Researcher: The target is a carrier domain-containing protein from Polynucleobacter: MSNTLSTLIELVSQKFDKKIDELGPNTTLESLGVDSLGKIELIFDLEDHFKVRIPNEDAKVDTLAEVAALLDTAKPIN

The starting antibody Fv, with heavy (HC) and light (LC) chains each numbered sequentially, is: VH: QVQLVQSGAEVKKPGSSVKVSCKASGYTFNSGGMSWVRQAPGQGLEYLGIIARFLGSTNYNEKFKGRVTITADKSTSTAYMELSSLRSEDTAVYYCARRVGDDEDPNQKYFVWGQGTMVTVSS VL: DVVMTQSPLSLPVTLGQPASISCRSSQSLLNSNGNTFLYWFQQRPGQSPRRLIYKVSNRDSGVPDRFSGSGSGTDFTLKISRVEAEDVGVYYCMQNSYRTWTFGQGTKLEIK

Modelled complex:
């Protein structure tokens, strides 16, 4: 059980109006209607929510599990 | 096509606040994300901050920490920038701007600026 | 924080002649995925800025082919192969991260 992935799924459920059981590690950002610019903006929003800084905002991520992994490697901020 | 239309010019006294609006229109606008930039007379462009479109996270230029607030109203497709404790050196044209579109799309033509809002701070 | 430094700050040019504007960043703009978010903007007198070049060397739609961008790492150049009267204005380089934007000081291009 990934704490980051579980938290991310809850945020996505609330923000994108999706049931939690419709979401999983392999849910793609494309299936949520998030284009490439949207990925960058979403990562910025998640950095703020999780209080982390990701060194590479243009990282290629496709699934919620990949986003959670990116967040887990990020450095804490203040 | 995306257009950003800003509120009209304002004249303010030192110590007061100003709130500039930026209404987005066009096919692709369904979020409230927006950046703000200002330009003092005869000077260069200066970044103020950003509000992101999904969760409304903000990041501000540290020069303006505590004085700038950026908000958005998705229902009206309008972003707002409020600058408090105004000084004469805050006299500037204030622009909203956004990057719209896909960074991997060779048509990065969706970098859009508003028309600017002149804010004059005078005693 | 990244500092962007342009030179020259004032650039008088004879019509039909080339112009070159340099932009230097205080740290490399090359991201780990090989992207460099370096943009050039043109601001004509009395107008909002307009993007000319994105990601170092890509022209926006509708930008004349006499404009070109080049460079890498910390050193970038905007070139105008033949200056026209409509090119008068101020040119800015900008680095773009989603958390912040940093502009150069601007280069004022004037016709002699």

Modeller: All structures and binding effects here are computed, and would take experiments to confirm.

Researcher: Does HC S57E leave binding unchanged?

Modeller: No, predicted binding goes down. HC Ser57, in CDR-H2, hydrogen-bonds to target Asp45 and Asp48 and rests against Phe44. The mutant has no reliable pose, but glutamate would plausibly be repelled by those aspartates.

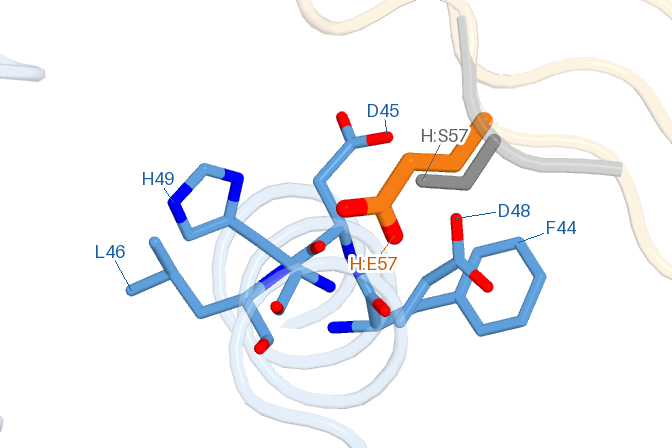
HC S57E overlaid on the parent's pose near target Asp45 and Asp48, with the old side chain gray, the new one orange and target residues blue. These views use one predicted model apiece and draw its polar contacts as dashes; the text goes by what most predictions agree on, which may be fewer bonds.

Researcher: Does HC L55G weaken the interaction?

Modeller: Yes, it greatly weakens the modelled interaction. HC Leu55 lies against target Lys15 and Asp45, with its backbone hydrogen-bonded to Asp45. The mutant's placement is uncertain, but glycine removes the packing side chain and may loosen the loop.

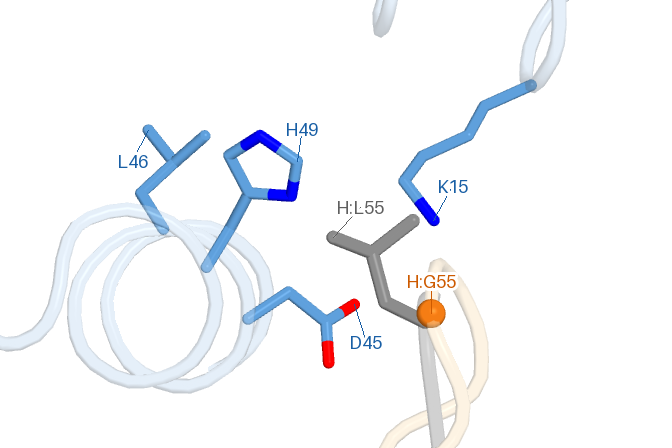
HC L55G beside target Lys15, Asp45, Leu46 and His49.

Researcher: Should the mutant with HC F54W and HC G101L bind worse than the parent?

Modeller: Yes, it is predicted to bind worse. HC Phe54 nestles among target Phe16, Gly38, Glu41 and Leu42, while HC Gly101 only grazes target Leu37. Either larger side chain might crowd the interface, but no dependable structure emerges, and their effects cannot be separated.

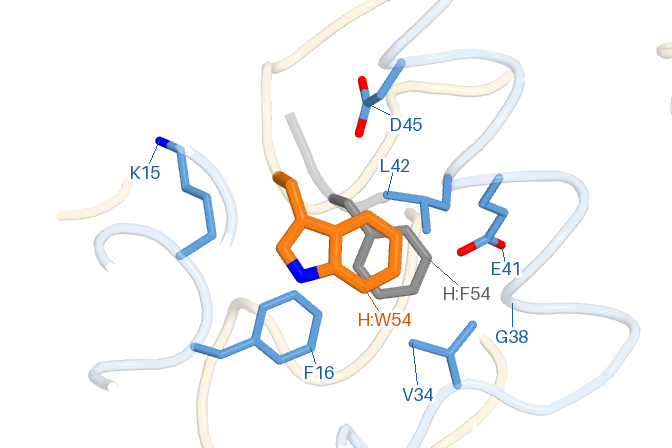
HC F54W among target Phe16, Gly38, Glu41 and Leu42.

Researcher: Does LC Y98S leave binding unchanged?

Modeller: Yes, computed binding is about the same, so the parent stays. LC Tyr98, in CDR-L3, leans on target Ile40. Serine instead touches target Phe44 and hydrogen-bonds to Glu57, while LC Arg99 loses its packing against target Arg53. The gains and losses may cancel.

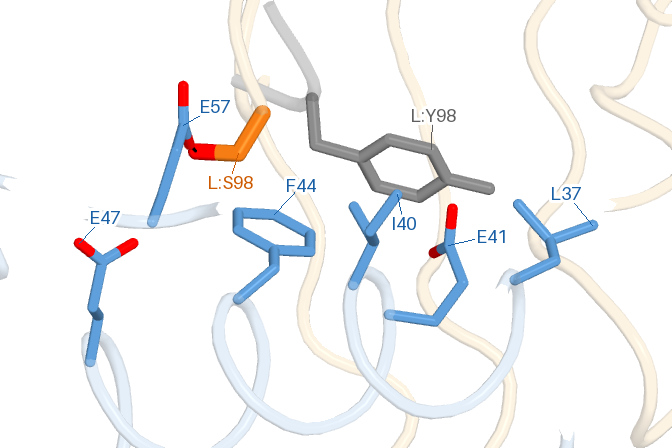
LC Y98S with target Ile40, Phe44 and Glu57.

Researcher: Do HC F54R and HC R99K together weaken the interaction?

Modeller: Yes, the predicted interaction is far weaker. HC Arg99 only brushes target Leu37, Ile40 and Glu41, and the mutant's contacts are unresolved. Putting a charge into the largely nonpolar site of HC Phe54 could be costly, though the lysine may also contribute.

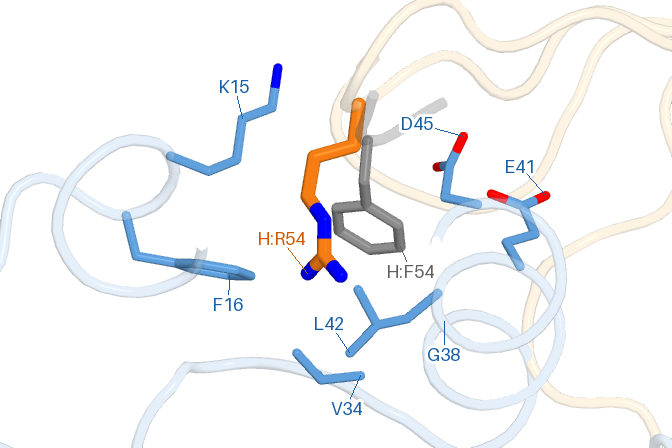
HC F54R overlaid on the parent's pose near target Phe16, Gly38 and Leu42.

Researcher: Should HC F54M bind worse than the parent?

Modeller: Yes, it is expected to bind worse. The methionine cannot be placed with confidence. It is hydrophobic, but a flexible chain probably fits against target Phe16 and Gly38 less well than a flat ring.

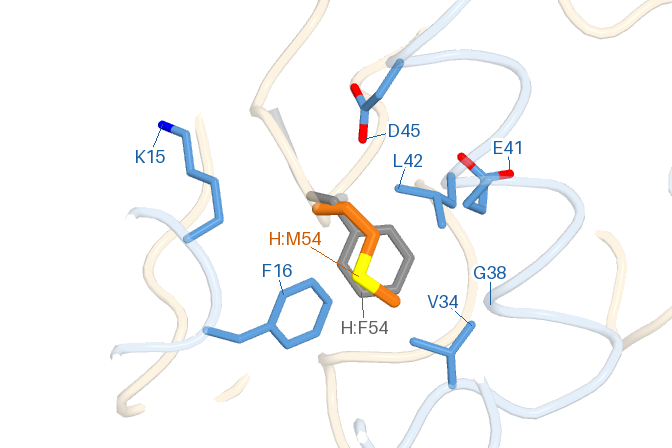
HC F54M beside target Phe16, Val34, Gly38 and Leu42.

Researcher: Does HC S57W leave binding unchanged?

Modeller: No, predicted binding falls sharply, and no trustworthy pose emerges. Since glutamate also does worse than serine, I infer that this spot suits a small side chain whose hydroxyl can reach target Asp45 and Asp48.

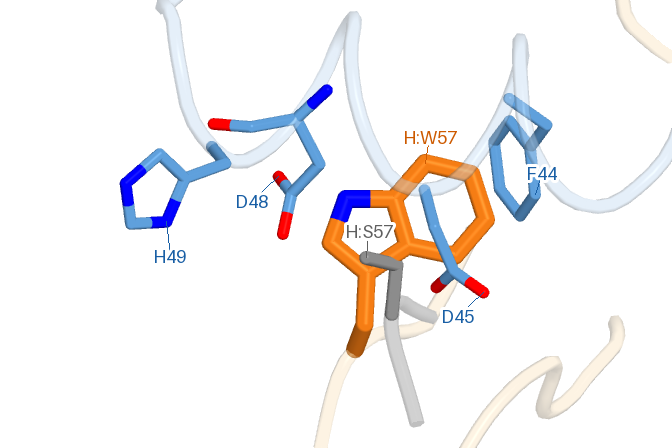
HC S57W overlaid on the parent's pose near target Phe44, Asp45 and Asp48.

Researcher: Does HC F54T weaken the interaction?

Modeller: Yes, it weakens the computed interaction greatly. The mutant's geometry is uncertain, but short, branched threonine probably cannot span the surface from target Phe16 to Leu42. That would also explain why the longer methionine costs less.

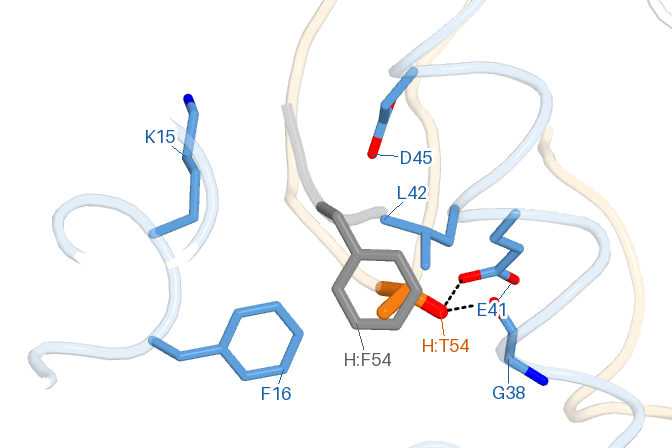
HC F54T facing target Phe16, Gly38 and Leu42.

Researcher: Should the mutant with HC A52R and HC D103E bind worse than the parent?

Modeller: No, it is predicted to bind better, and becomes the parent. HC Ala52 touches only target Phe44. Arginine keeps that contact, lies along target Asp45 and forms salt bridges with Glu41 and Asp48. HC Glu103 packs against target Leu37, where aspartate merely skims Ser36.

The pose shifts: HC Asn30 gains a hydrogen bond to target Asp35 and HC Leu55 reaches target Leu46, while HC Ser57 loses its bond to target Asp48. A positive charge seems well matched to this acidic helix, but either mutation could supply the gain.

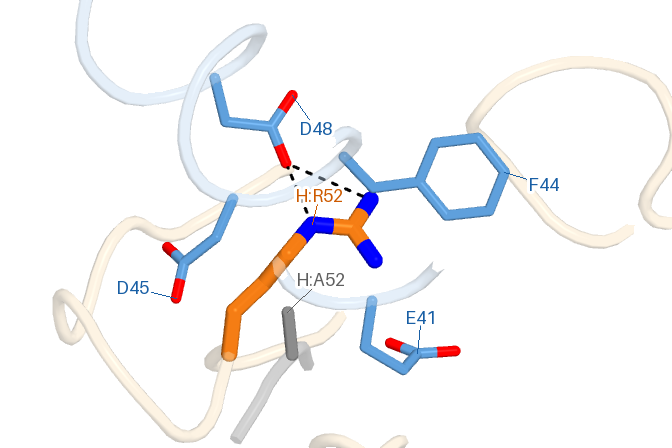
HC A52R with target Glu41, Phe44, Asp45 and Asp48.

Researcher: Does HC G56N leave binding unchanged?

Modeller: Yes, modelled binding is essentially unchanged, and glycine stays. Both residues make only glancing contact with target Asp45. The pose moves, bringing HC Lys74 near the like-charged target Lys15 and breaking the hydrogen bond from LC Asn35 to target Asp58, apparently at little net cost.

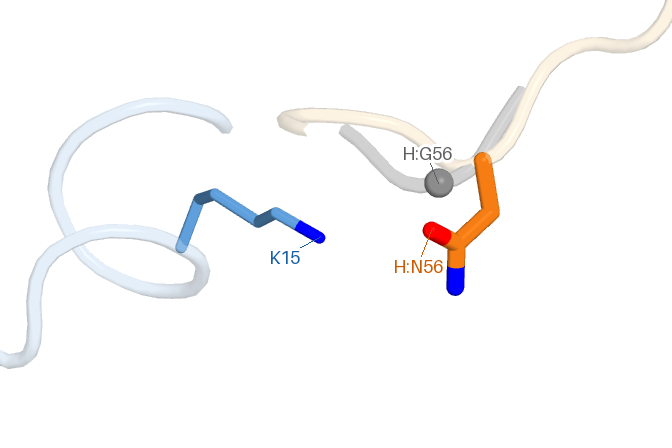
HC G56N near target Lys15.

Researcher: Do HC L55R and LC R99G weaken the interaction?

Modeller: Yes, the predicted interaction weakens severely. In this parent, HC Leu55 contacts target Leu11, Lys15, Asp45, Leu46 and His49, while LC Arg99 forms salt bridges with target Glu47 and Glu57. The mutant has no settled pose. Disrupted nonpolar packing, lost charge pairing or both could be responsible.

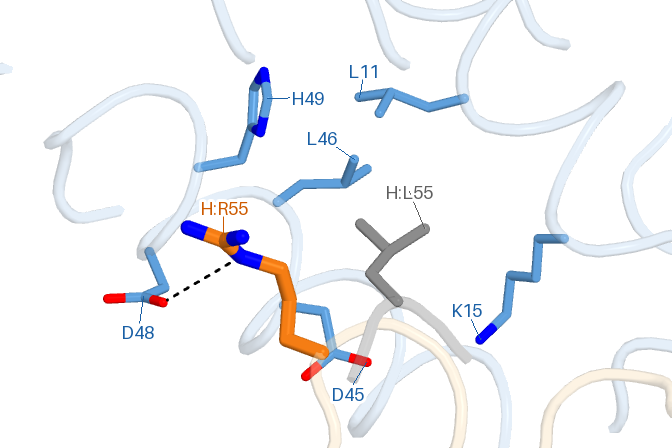
HC L55R among target Leu11, Lys15, Leu46 and His49.

Researcher: Should LC N96D bind worse than the parent?

Modeller: No, it is expected to bind better, and is carried forward. Neither residue at this CDR-L3 position holds a steady target contact, so direct contacts do not explain the gain. It may act through CDR-L1: LC Asn33 and LC Asn35 gain hydrogen bonds to target Glu57, and LC Asn33 moves its packing from target Asp58 to Asn56.

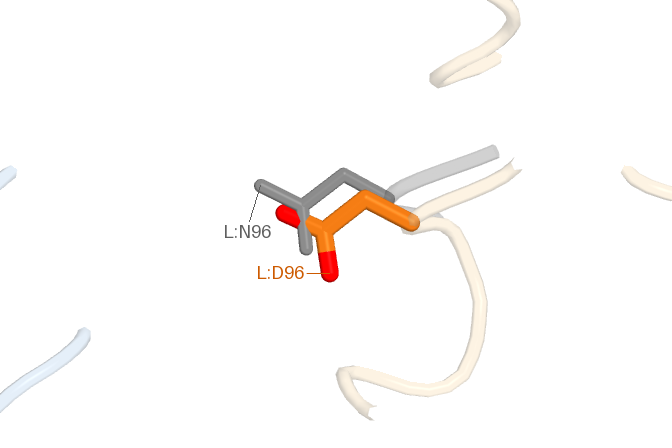
LC N96D with the old binder overlaid on the new pose and no target residue close enough to draw.

Researcher: Does LC Y98W leave binding unchanged?

Modeller: No, predicted binding goes up, making this mutant the parent. LC Tyr98 by now only grazes target Arg53, whereas tryptophan covers target Leu37, Ile40, Glu41 and Phe44. Its broad ring probably buries more of that mostly hydrophobic helix face. HC Asn30 also gains hydrogen bonds with target Asp35 and Ser36, although HC Phe54 loses contact with target Glu41 and Leu42.

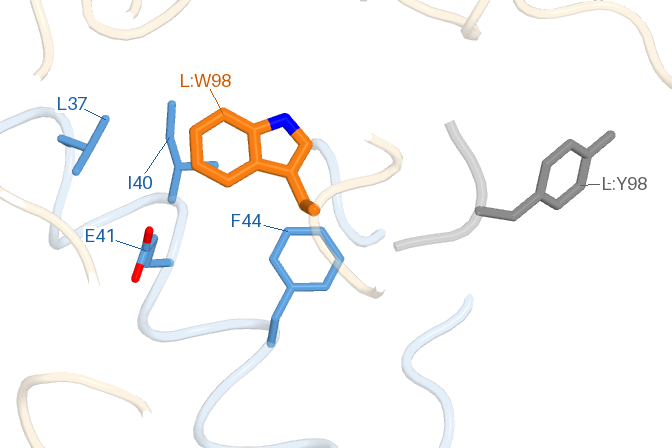
LC Y98W against target Leu37, Ile40, Glu41 and Phe44, with the old binder overlaid on the new pose.

Researcher: Do HC R52Y and HC R53N weaken the interaction?

Modeller: Yes, the modelled interaction is much weaker. HC Tyr52 preserves the packing against target Phe44 and Asp45 but lacks the salt bridge to Asp48. HC Asn53 gives up arginine's bridge to target Asp35 and scarcely reaches Asp45. HC Asn30 also loses bonds to target Asp35 and Ser36. Removing positive charge opposite this acidic surface is the likely cause, with each mutation's share unknown.

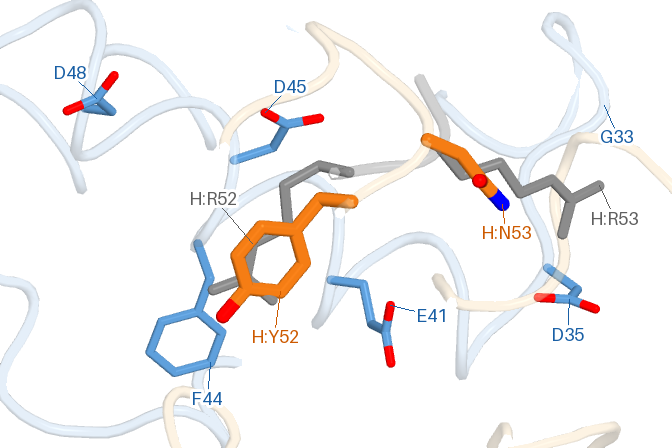
HC R52Y and HC R53N with target Asp35, Phe44, Asp45 and Asp48.

Researcher: Should LC W98H bind worse than the parent?

Modeller: Yes, far worse, by prediction. Histidine leaves the patch formed by target Leu37, Ile40, Glu41 and Phe44, and just brushes Arg53. HC Asn30 loses its recent gains, while HC Phe54 regains target Glu41 and Leu42. This reversal suggests that a smaller, more polar ring cannot stand in for tryptophan.

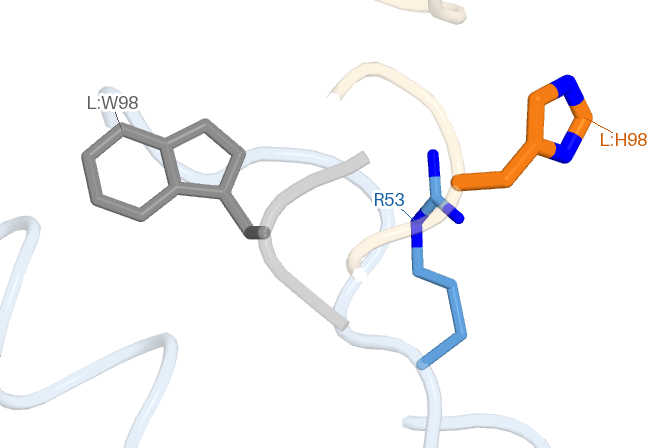
LC W98H near target Arg53, with the old binder overlaid on the new pose.

Researcher: Does LC R99H leave binding unchanged?

Modeller: No, computed binding goes down. Histidine still sits against target Phe44 and Arg53, but hydrogen bonds to target Glu47 and Asp48 replace the salt bridges to Glu47 and Glu57. Those bridges seem to outweigh any repulsion between LC Arg99 and target Arg53.

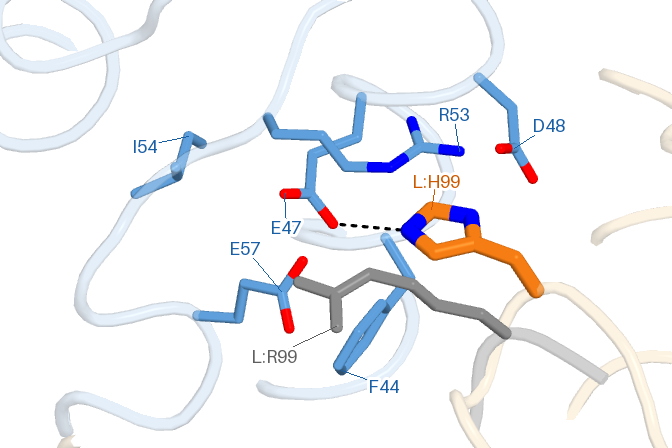
LC R99H among target Phe44, Glu47, Asp48, Arg53 and Glu57.

Researcher: Do HC R52G and HC S57A weaken the interaction?

Modeller: Yes, the predicted loss is large. HC Gly52 hardly meets target Phe44 and Asp45, and cannot bridge to Asp48. HC Ala57 packs there and keeps its backbone bond to target Asp45, but lacks serine's hydroxyl bonds. The pose shifts, and HC Asn30 loses bonds to target Asp35 and Ser36. The new packing apparently cannot replace these polar contacts, though neither mutation is isolated.

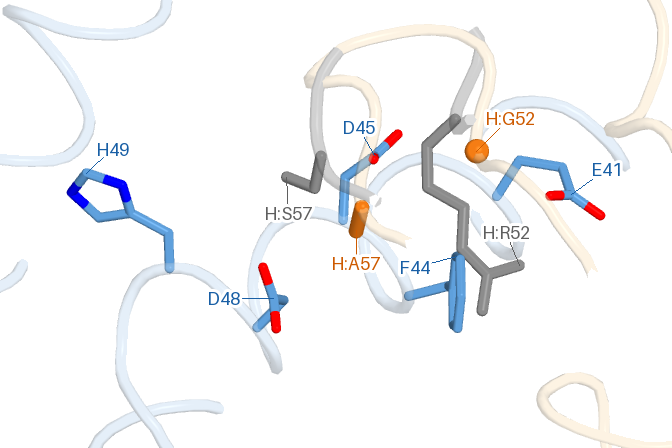
HC R52G and HC S57A beside target Phe44, Asp45 and Asp48.

Researcher: Should the mutant with HC G33L and HC T58S bind worse than the parent?

Modeller: Yes, it is expected to bind far worse. The backbone of HC Gly33 hydrogen-bonds to target Glu41, while HC Thr58 is only in light contact with target Asp48. Leucine may obstruct that close backbone approach, but without a reliable pose or separate mutants, this remains a guess.

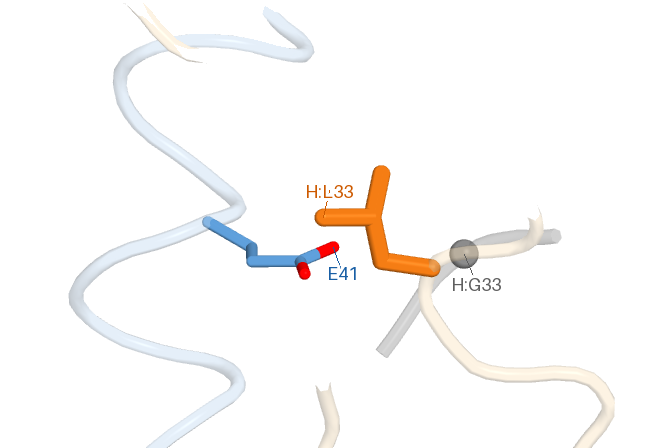
HC G33L overlaid on the parent's pose near target Glu41.

Researcher: Which design comes out best overall?

Modeller: The one carrying HC A52R, HC D103E, LC N96D and LC Y98W. It is predicted to bind far better than the start, with a confidently modelled interface. Its sequence is: VH: QVQLVQSGAEVKKPGSSVKVSCKASGYTFNSGGMSWVRQAPGQGLEYLGIIRRFLGSTNYNEKFKGRVTITADKSTSTAYMELSSLRSEDTAVYYCARRVGDEEDPNQKYFVWGQGTMVTVSS VL: DVVMTQSPLSLPVTLGQPASISCRSSQSLLNSNGNTFLYWFQQRPGQSPRRLIYKVSNRDSGVPDRFSGSGSGTDFTLKISRVEAEDVGVYYCMQDSWRTWTFGQGTKLEIK

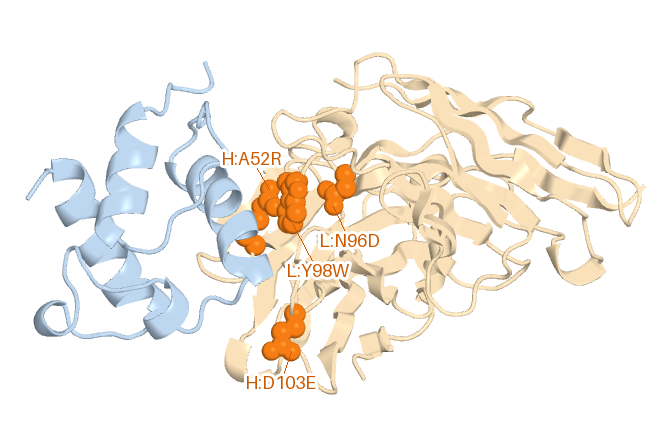
The whole final complex, with the target pale blue, the binder pale orange and side chains that differ from the start as orange spheres.

Researcher: What does this target want from a binder?

Modeller: The predictions favor positive charges facing its acidic residues: HC Arg52 at target Asp48, HC Arg53 at target Asp35, HC Arg99 at target Glu41, and LC Arg99 at target Glu47 and Glu57. They also favor well-fitted hydrophobic side chains: HC Phe54 against target Phe16 and Gly38, HC Leu55 by target Leu11 and Leu46, and LC Trp98 across target Leu37, Ile40 and Phe44.

Small residues supply close hydrogen bonds, with HC Ser57 at target Asp45, HC Gly33 at target Glu41 and HC Asn30 at target Asp35 and Ser36. LC Asp96 appears to help indirectly. The predictions argue against bulk or negative charge at HC position 57, replacing the phenyl ring at HC 54, shrinking HC Leu55 or LC Trp98, and removing the salt-bridging arginines.